The target is the IGFBP N-terminal domain of mouse CCN family member 5. Its binding site combines short strands, a small helical turn and several loops with exposed backbone groups. All structures and binding outcomes here are computed predictions, not laboratory measurements.

Target sequence: QLCPAPCACPWTPPQCPPGVPLVLDGCGCCRVCARRLGESCDHLHVCDPSQGLVCQPGAGPSGRGAVCLFEEDDGSCEVN

Starting minibinder: GDPVAQKIYEKFLESAFKAKSKEEIIWALIRQRQRLRRYFLKKEKAAEGDPKLQERYERMLRRAIQALVRVANIMLKEGPGALPREEYLEILNQ

Backbone model:
């Protein structure tokens, strides 16, 4: 099961490093510190959406695991 | 509902039905949740100065994430074919 129930969150939110927001975790349950550029991620650990980061599979060491990277566009550059 | 959320739900189902492993279902979930977060973050930023509207978008995001997780749990436990597409959509739109 991806997300255990019932939802149980700490009484106090965690303190996050400067510039790191609290975000809803992958289960929609608790607020947690977002993962930063280059940090590991998975179904529970959420990359900082305010910086446009996405959890990219296969981007970890030796092509294993997943890390937070900027979302790749298809390479288009437009002046619209 | 929200038409962008509806399209995200449909894309999740499409990907999950094509998945060849439980891991592929989990990655479909992760991708579609990332799209939901980006969409609702934009809505929350556009609602700056309106805390009730921001709270509504936060609730919508929470509900959408939880709906996707409920469906993904069914698929991971029983297989993606456990329910027809329409029943998954009903769960997602609760």
């Amino acid at each position: 099961q991806l997300c255990p129930a019932p939802c149980a969150c700490p009484w106090t939110p965690p303190q996050c490093p400067p510039g790191v927001p609290l975000v809803l975790d992958g289960c929609g349950c608790c607020r947690v510190c977002a993962r930063r550029l280059g940090e590991s991620c998975d179904h529970l650990h959420v990359c900082d959406p305010s910086q446009g980061l996405v959890c990219q599979p296969g981007a970890g060491p030796s092509g294993r695991g997943a890390v937070c990277l900027f979302e790749e566009d298809d390479g288009s550059c437009e002046v619209n | 509902g929200d038409p962008v959320a509806q399209k995200i739900y449909e894309k999740f189902l499409e990907s999950a039905f094509k998945a060849k492993s439980k891991e592929e279902i989990i990655w479909a979930l992760i991708r579609q949740r990332q799209r939901l977060r980006r969409y609702f973050l934009k809505k929350e930023k556009a609602a700056e100065g309106d805390p009730k509207l921001q709270e509504r978008y936060e609730r919508m995001l929470r509900r959408a994430i939880q709906a996707l997780v409920r469906v993904a749990n069914i698929m991971l436990k029983e297989g993606p074919g456990a329910l027809p597409r329409e029943e998954y959509l009903e769960i997602l739109n609760q």

The binder meets this site with helices 2 and 3. Each design is compared with its parent, the best design so far.

## Design 1

Q: Is the p.Ile30Asn/p.Leu36Ile/p.Ile65Leu variant predicted to bind more strongly or more weakly than the parent?

A: Far more weakly. In the parent, binder Ile30 rests against target His43, binder Ile65 meets target Cys27 and Gly28, and binder Leu36 has no steady target contact. The variant cannot be placed reliably on the target, so no single edit can be blamed.

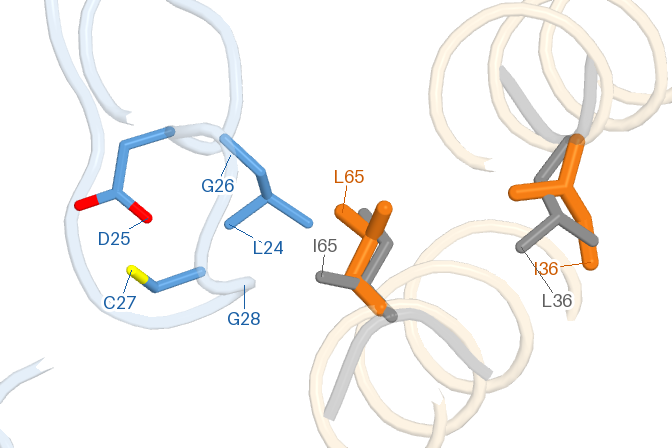
p.Leu36Ile and p.Ile65Leu with target Leu24 to Gly28, showing old side chains in gray, new ones in orange and target residues in blue. Throughout, dashed lines are the polar contacts of just the one model drawn; some don't hold up in repeat predictions, and the text doesn't count them.

## Design 2

Q: Is this binder improved by p.Glu58Thr?

A: It appears not; predicted binding worsens. Glu58, on binder helix 3, forms a salt bridge with target Arg31. The short, neutral threonine only grazes target Leu24 and Arg31, so the lost charge pairing is the likely cost.

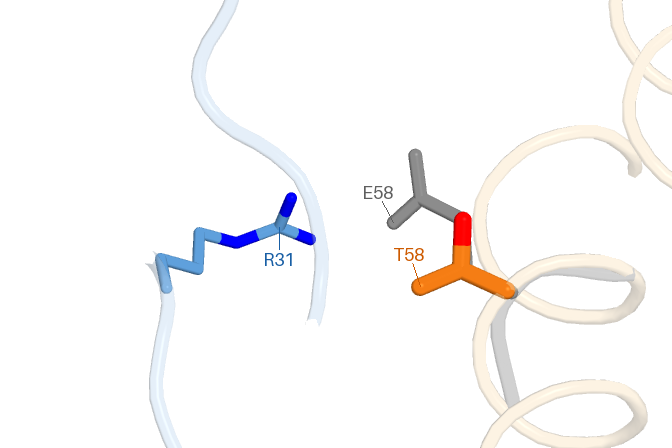
p.Glu58Thr with target Arg31.

## Design 3

Q: Does p.Arg38Asn favour or disfavour predicted binding?

A: It strongly disfavours it. Arg38, on binder helix 2, pairs with target Glu71, whereas asparagine merely brushes target Pro49. Binder Gln34 also loses its hydrogen bond to the target Cys55 backbone, and binder Ile26 and Leu41 lose some packing. This wider loosening may matter more than the salt bridge itself.

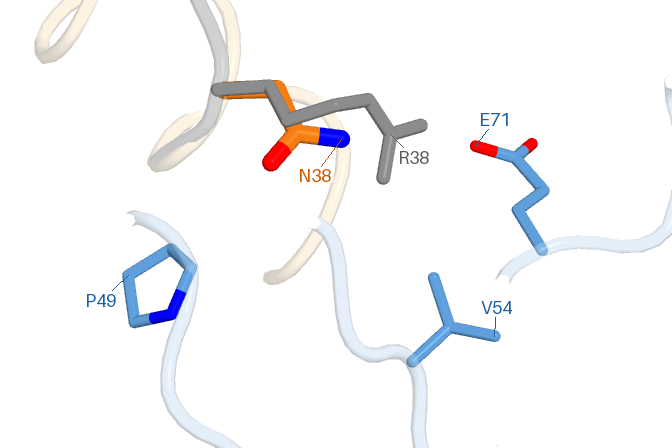
p.Arg38Asn with target Pro49, Val54 and Glu71.

## Design 4

Q: Is the p.Glu58Lys variant expected to be a stronger or weaker binder than the parent?

A: Weaker. Lysine cannot pair with the positive target Arg31 and finds no steady partner. Binder Arg38 gains a salt bridge to target Asp74, while binder Ile26 leaves target Leu2. Both replacements suggest that binder position 58 prefers an acid.

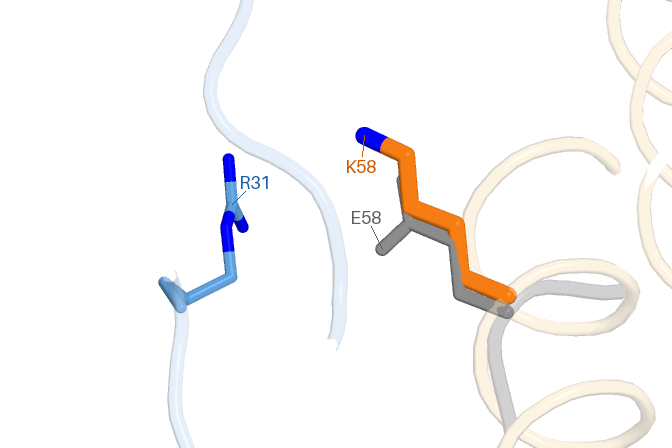
p.Glu58Lys with target Arg31.

## Design 5

Q: Does p.Arg33Asn improve this binder?

A: It appears so; predicted binding strengthens, and this becomes the parent. Arg33, on binder helix 2, lies against target Gly26 and His43 and hydrogen-bonds to their backbones. Asparagine hardly reaches Gly26, but binder Ile30 gains packing against target Asp42. A smaller residue may let the helix settle differently, though the contacts do not fully explain the gain.

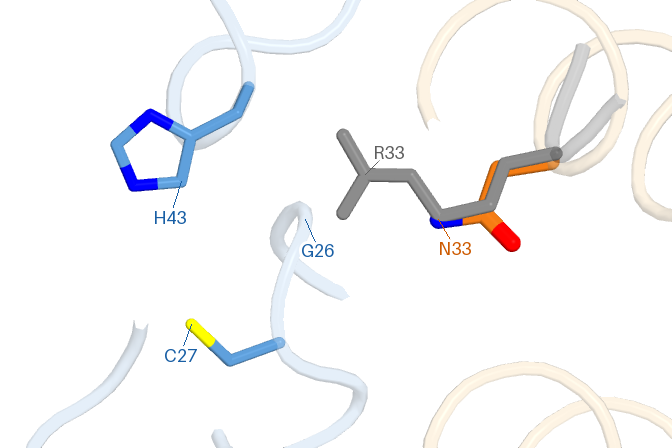
p.Arg33Asn with target Gly26, Cys27 and His43.

## Design 6

Q: Does p.Ile30Lys help or hinder modelled binding?

A: It hinders it. Lysine, like isoleucine, sits against target Asp42 and His43. However, binder Gln34 loses target Val54 and Cys55, and binder Leu41 loses target Pro49. New contacts with target Glu71 and Val79 do not compensate. A branched hydrophobic side chain may seat helix 2 better than a flexible, charged one.

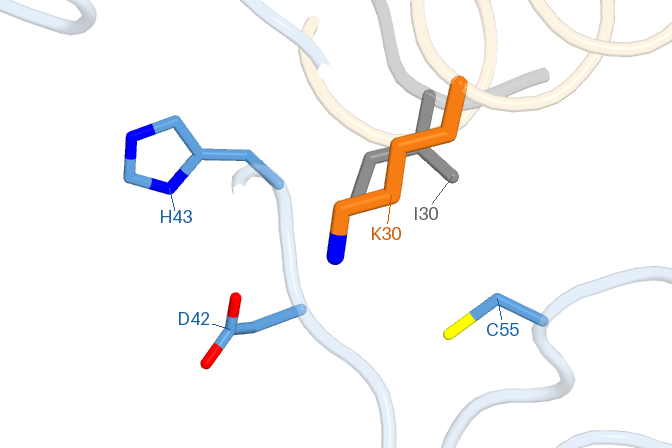
p.Ile30Lys with target Asp42, His43 and Cys55.

## Design 7

Q: Is predicted binding stronger or weaker with p.Arg37Trp?

A: Weaker. Arg37, on binder helix 2, hydrogen-bonds to the backbone of target Leu24 and Asp25 and leans on target Val46. Tryptophan drops the Asp25 bond and adds packing against target Gly26 and Pro49. Its rigid ring may be too bulky beside this polar backbone.

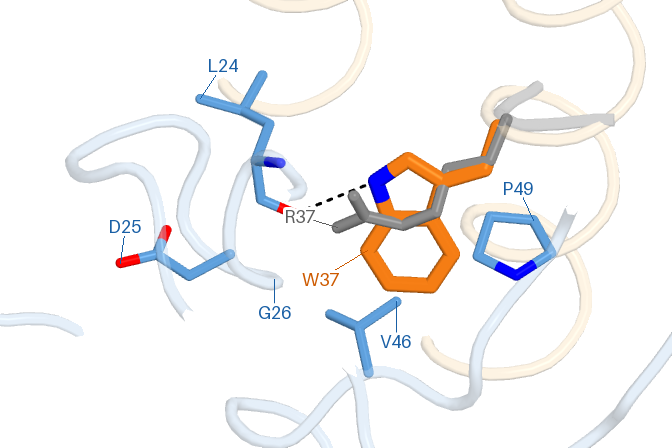
p.Arg37Trp with target Leu24, Asp25, Gly26, Val46 and Pro49.

## Design 8

Q: Is this binder improved by p.Arg62Ser/p.Ile65Leu/p.Ala82Gly?

A: It appears not; predicted binding probably worsens. On binder helix 3, Ser62 keeps arginine's hydrogen bond to the target Gly28 backbone but loses target Cys29 and Leu24. Binder Leu65 retains target Gly28 but loses Cys27. Binder loop position 82 has no steady target contact either way. Thinner coverage of the target loop is a plausible cause, but the edits cannot be separated.

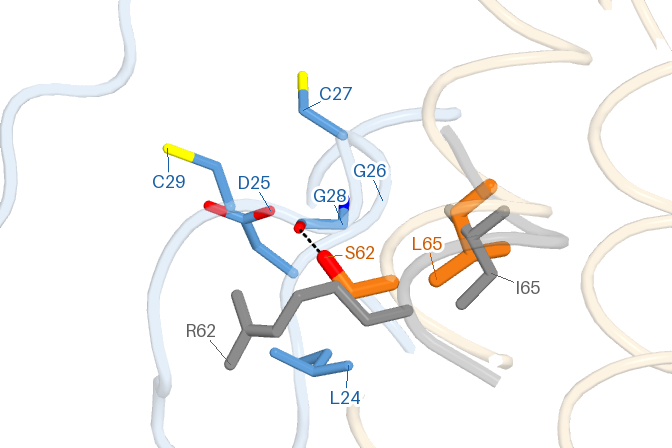
p.Arg62Ser and p.Ile65Leu with target Leu24 to Cys29.

## Design 9

Q: Does p.Leu41Trp favour or disfavour computed binding?

A: It does neither, so the parent stays. At this helix 2 position, both side chains cover target Pro49 and Ser50. The patch seems to accept a larger hydrophobic group without rewarding it.

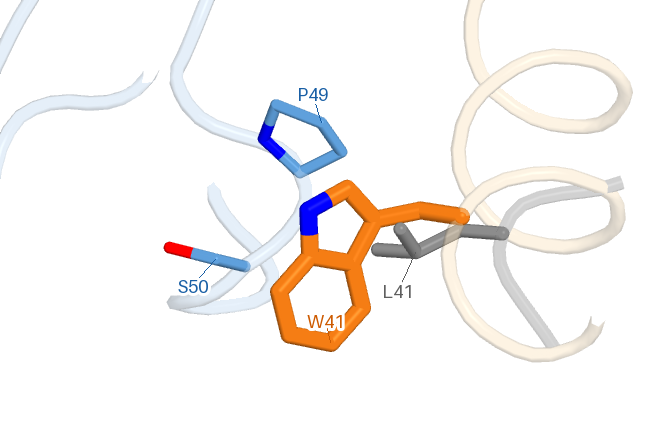
p.Leu41Trp with target Pro49 and Ser50.

## Design 10

Q: Is the p.Ile26Thr variant predicted to be a stronger or weaker binder?

A: Neither; it is about on par with the parent, which is retained. Ile26, on binder helix 2, touches target Leu2, while threonine only skims target His43. Binder Leu76 also loses target Leu2, suggesting that this packing is dispensable.

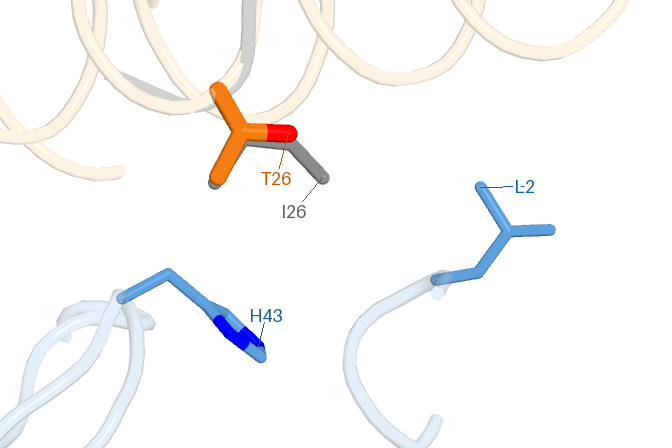
p.Ile26Thr with target Leu2 and His43.

## Design 11

Q: Does p.Arg37Gln improve this binder?

A: It appears so; modelled binding strengthens, and the edit joins Asn33 in the parent. Glutamine gives up the bond to target Asp25, keeps target Leu24 and Val46, and adds packing against target Pro49. Binder Asn33 and Gln34 gain hydrogen bonds to the backbones of target Gly26 and Leu53, respectively, and binder Ile30 reaches target Cys55. Being smaller than arginine or tryptophan, glutamine may let its neighbours fit more closely.

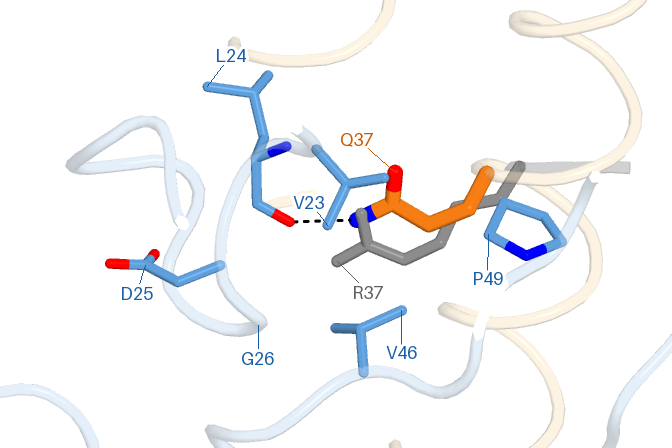
p.Arg37Gln with target Val23 to Gly26, Val46 and Pro49.

## Design 12

Q: Does p.Asn33Lys/p.Pro51Lys/p.Leu68Met favour or disfavour predicted binding?

A: It favours it slightly, and all three edits are carried forward. Binder Lys33 keeps asparagine's hydrogen bond to the target Gly26 backbone and adds one to that of target His43. Positions 51 and 68, on binder helix 3, have no steady target contact before or after. The added bond may help, as might removing a proline from a helix, but neither is tested alone.

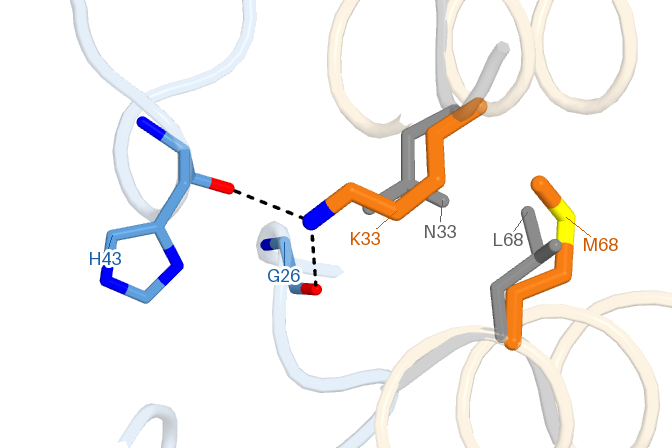
p.Asn33Lys and p.Leu68Met with target Gly26 and His43.

## Design 13

Q: Is the p.Asn73Ser variant expected to bind more strongly or more weakly?

A: About equally, so the parent stands. Asn73, on binder helix 3, lies against target Gln1 and Leu2 and hydrogen-bonds to the Leu2 backbone. Serine scarcely reaches Leu2, again suggesting that the target's N-terminal tip contributes little.

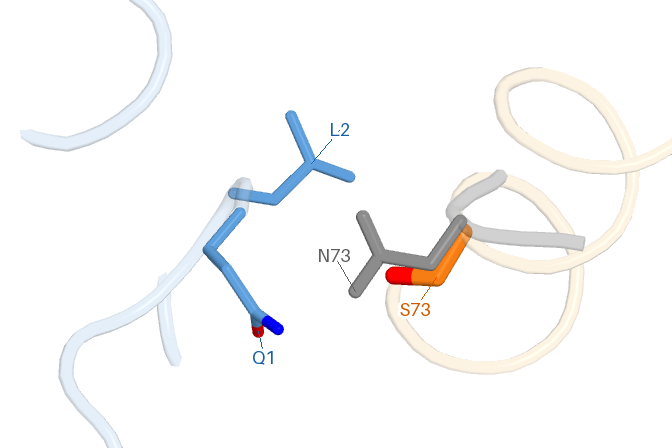
p.Asn73Ser with target Gln1 and Leu2.

## Design 14

Q: Is this binder improved by p.Ala5Leu/p.Lys33Pro/p.Glu86Ser?

A: It appears not; predicted binding is far worse. Binder Pro33 loses lysine's bonds to target Gly26 and His43. Nearby, binder Gln37 loses target Val46 and binder Arg38 loses target Glu71. Binder positions 5 and 86 remain without steady target contacts. Proline donates no hydrogen bond and tends to distort helices, making it the likeliest cause, although its effect is not isolated.

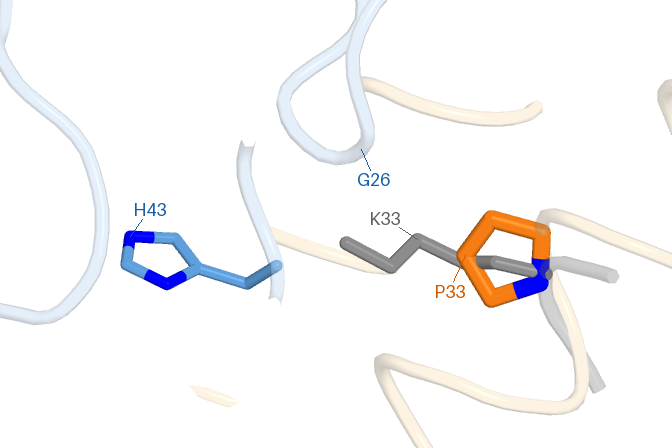
p.Lys33Pro with target Gly26 and His43.

## Design 15

Q: Does p.Arg38Tyr help or hinder computed binding?

A: It does neither, and the edit is not kept. Tyrosine loses the salt bridge to target Glu71 and only brushes target Pro49 and Asn80. Binder Glu58 also parts from target Arg31. New packing elsewhere, against target Leu2, Cys55 and Val79, may compensate. Asparagine here was very costly in an earlier parent, so the Glu71 pairing alone cannot explain both results.

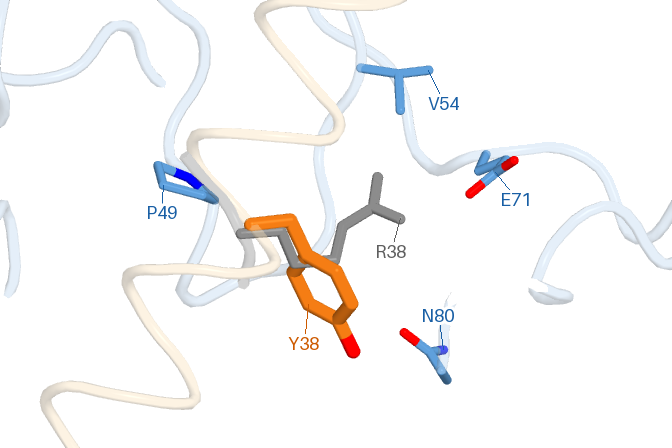
p.Arg38Tyr with target Pro49, Val54, Glu71 and Asn80.

## What the target wants

Design 12 is the overall best, with far better predicted binding than the start, from which it differs by p.Arg33Lys/p.Arg37Gln/p.Pro51Lys/p.Leu68Met.

Final sequence: GDPVAQKIYEKFLESAFKAKSKEEIIWALIRQKQRLQRYFLKKEKAAEGDKKLQERYERMLRRAIQAMVRVANIMLKEGPGALPREEYLEILNQ

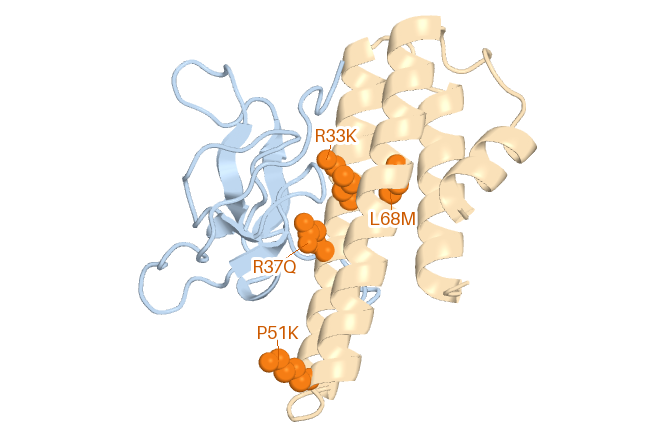
The final complex, with the target in pale blue, the binder in pale orange and side chains that differ from the start as orange spheres.

On binder helix 2, the predictions favour hydrogen-bond donors smaller than arginine facing the target's loop backbone: glutamine at 37, and asparagine or lysine at 33. Around them, they favour isoleucine over lysine at 30, and accept leucine or tryptophan at 41 and arginine or tyrosine at 38. Binder Trp27 and Gln34 engage the target strand around Cys55, though neither is tested by an edit.

On binder helix 3, the predictions favour glutamate at 58 opposite target Arg31 and, less certainly, keeping Arg62 and Ile65 against the target loop around Gly28. Binder positions 26 and 73, near the target's N-terminus, tolerate small polar residues. The predictions argue against lysine at 30, tryptophan at 37, asparagine at 38, threonine or lysine at 58, and probably proline at 33.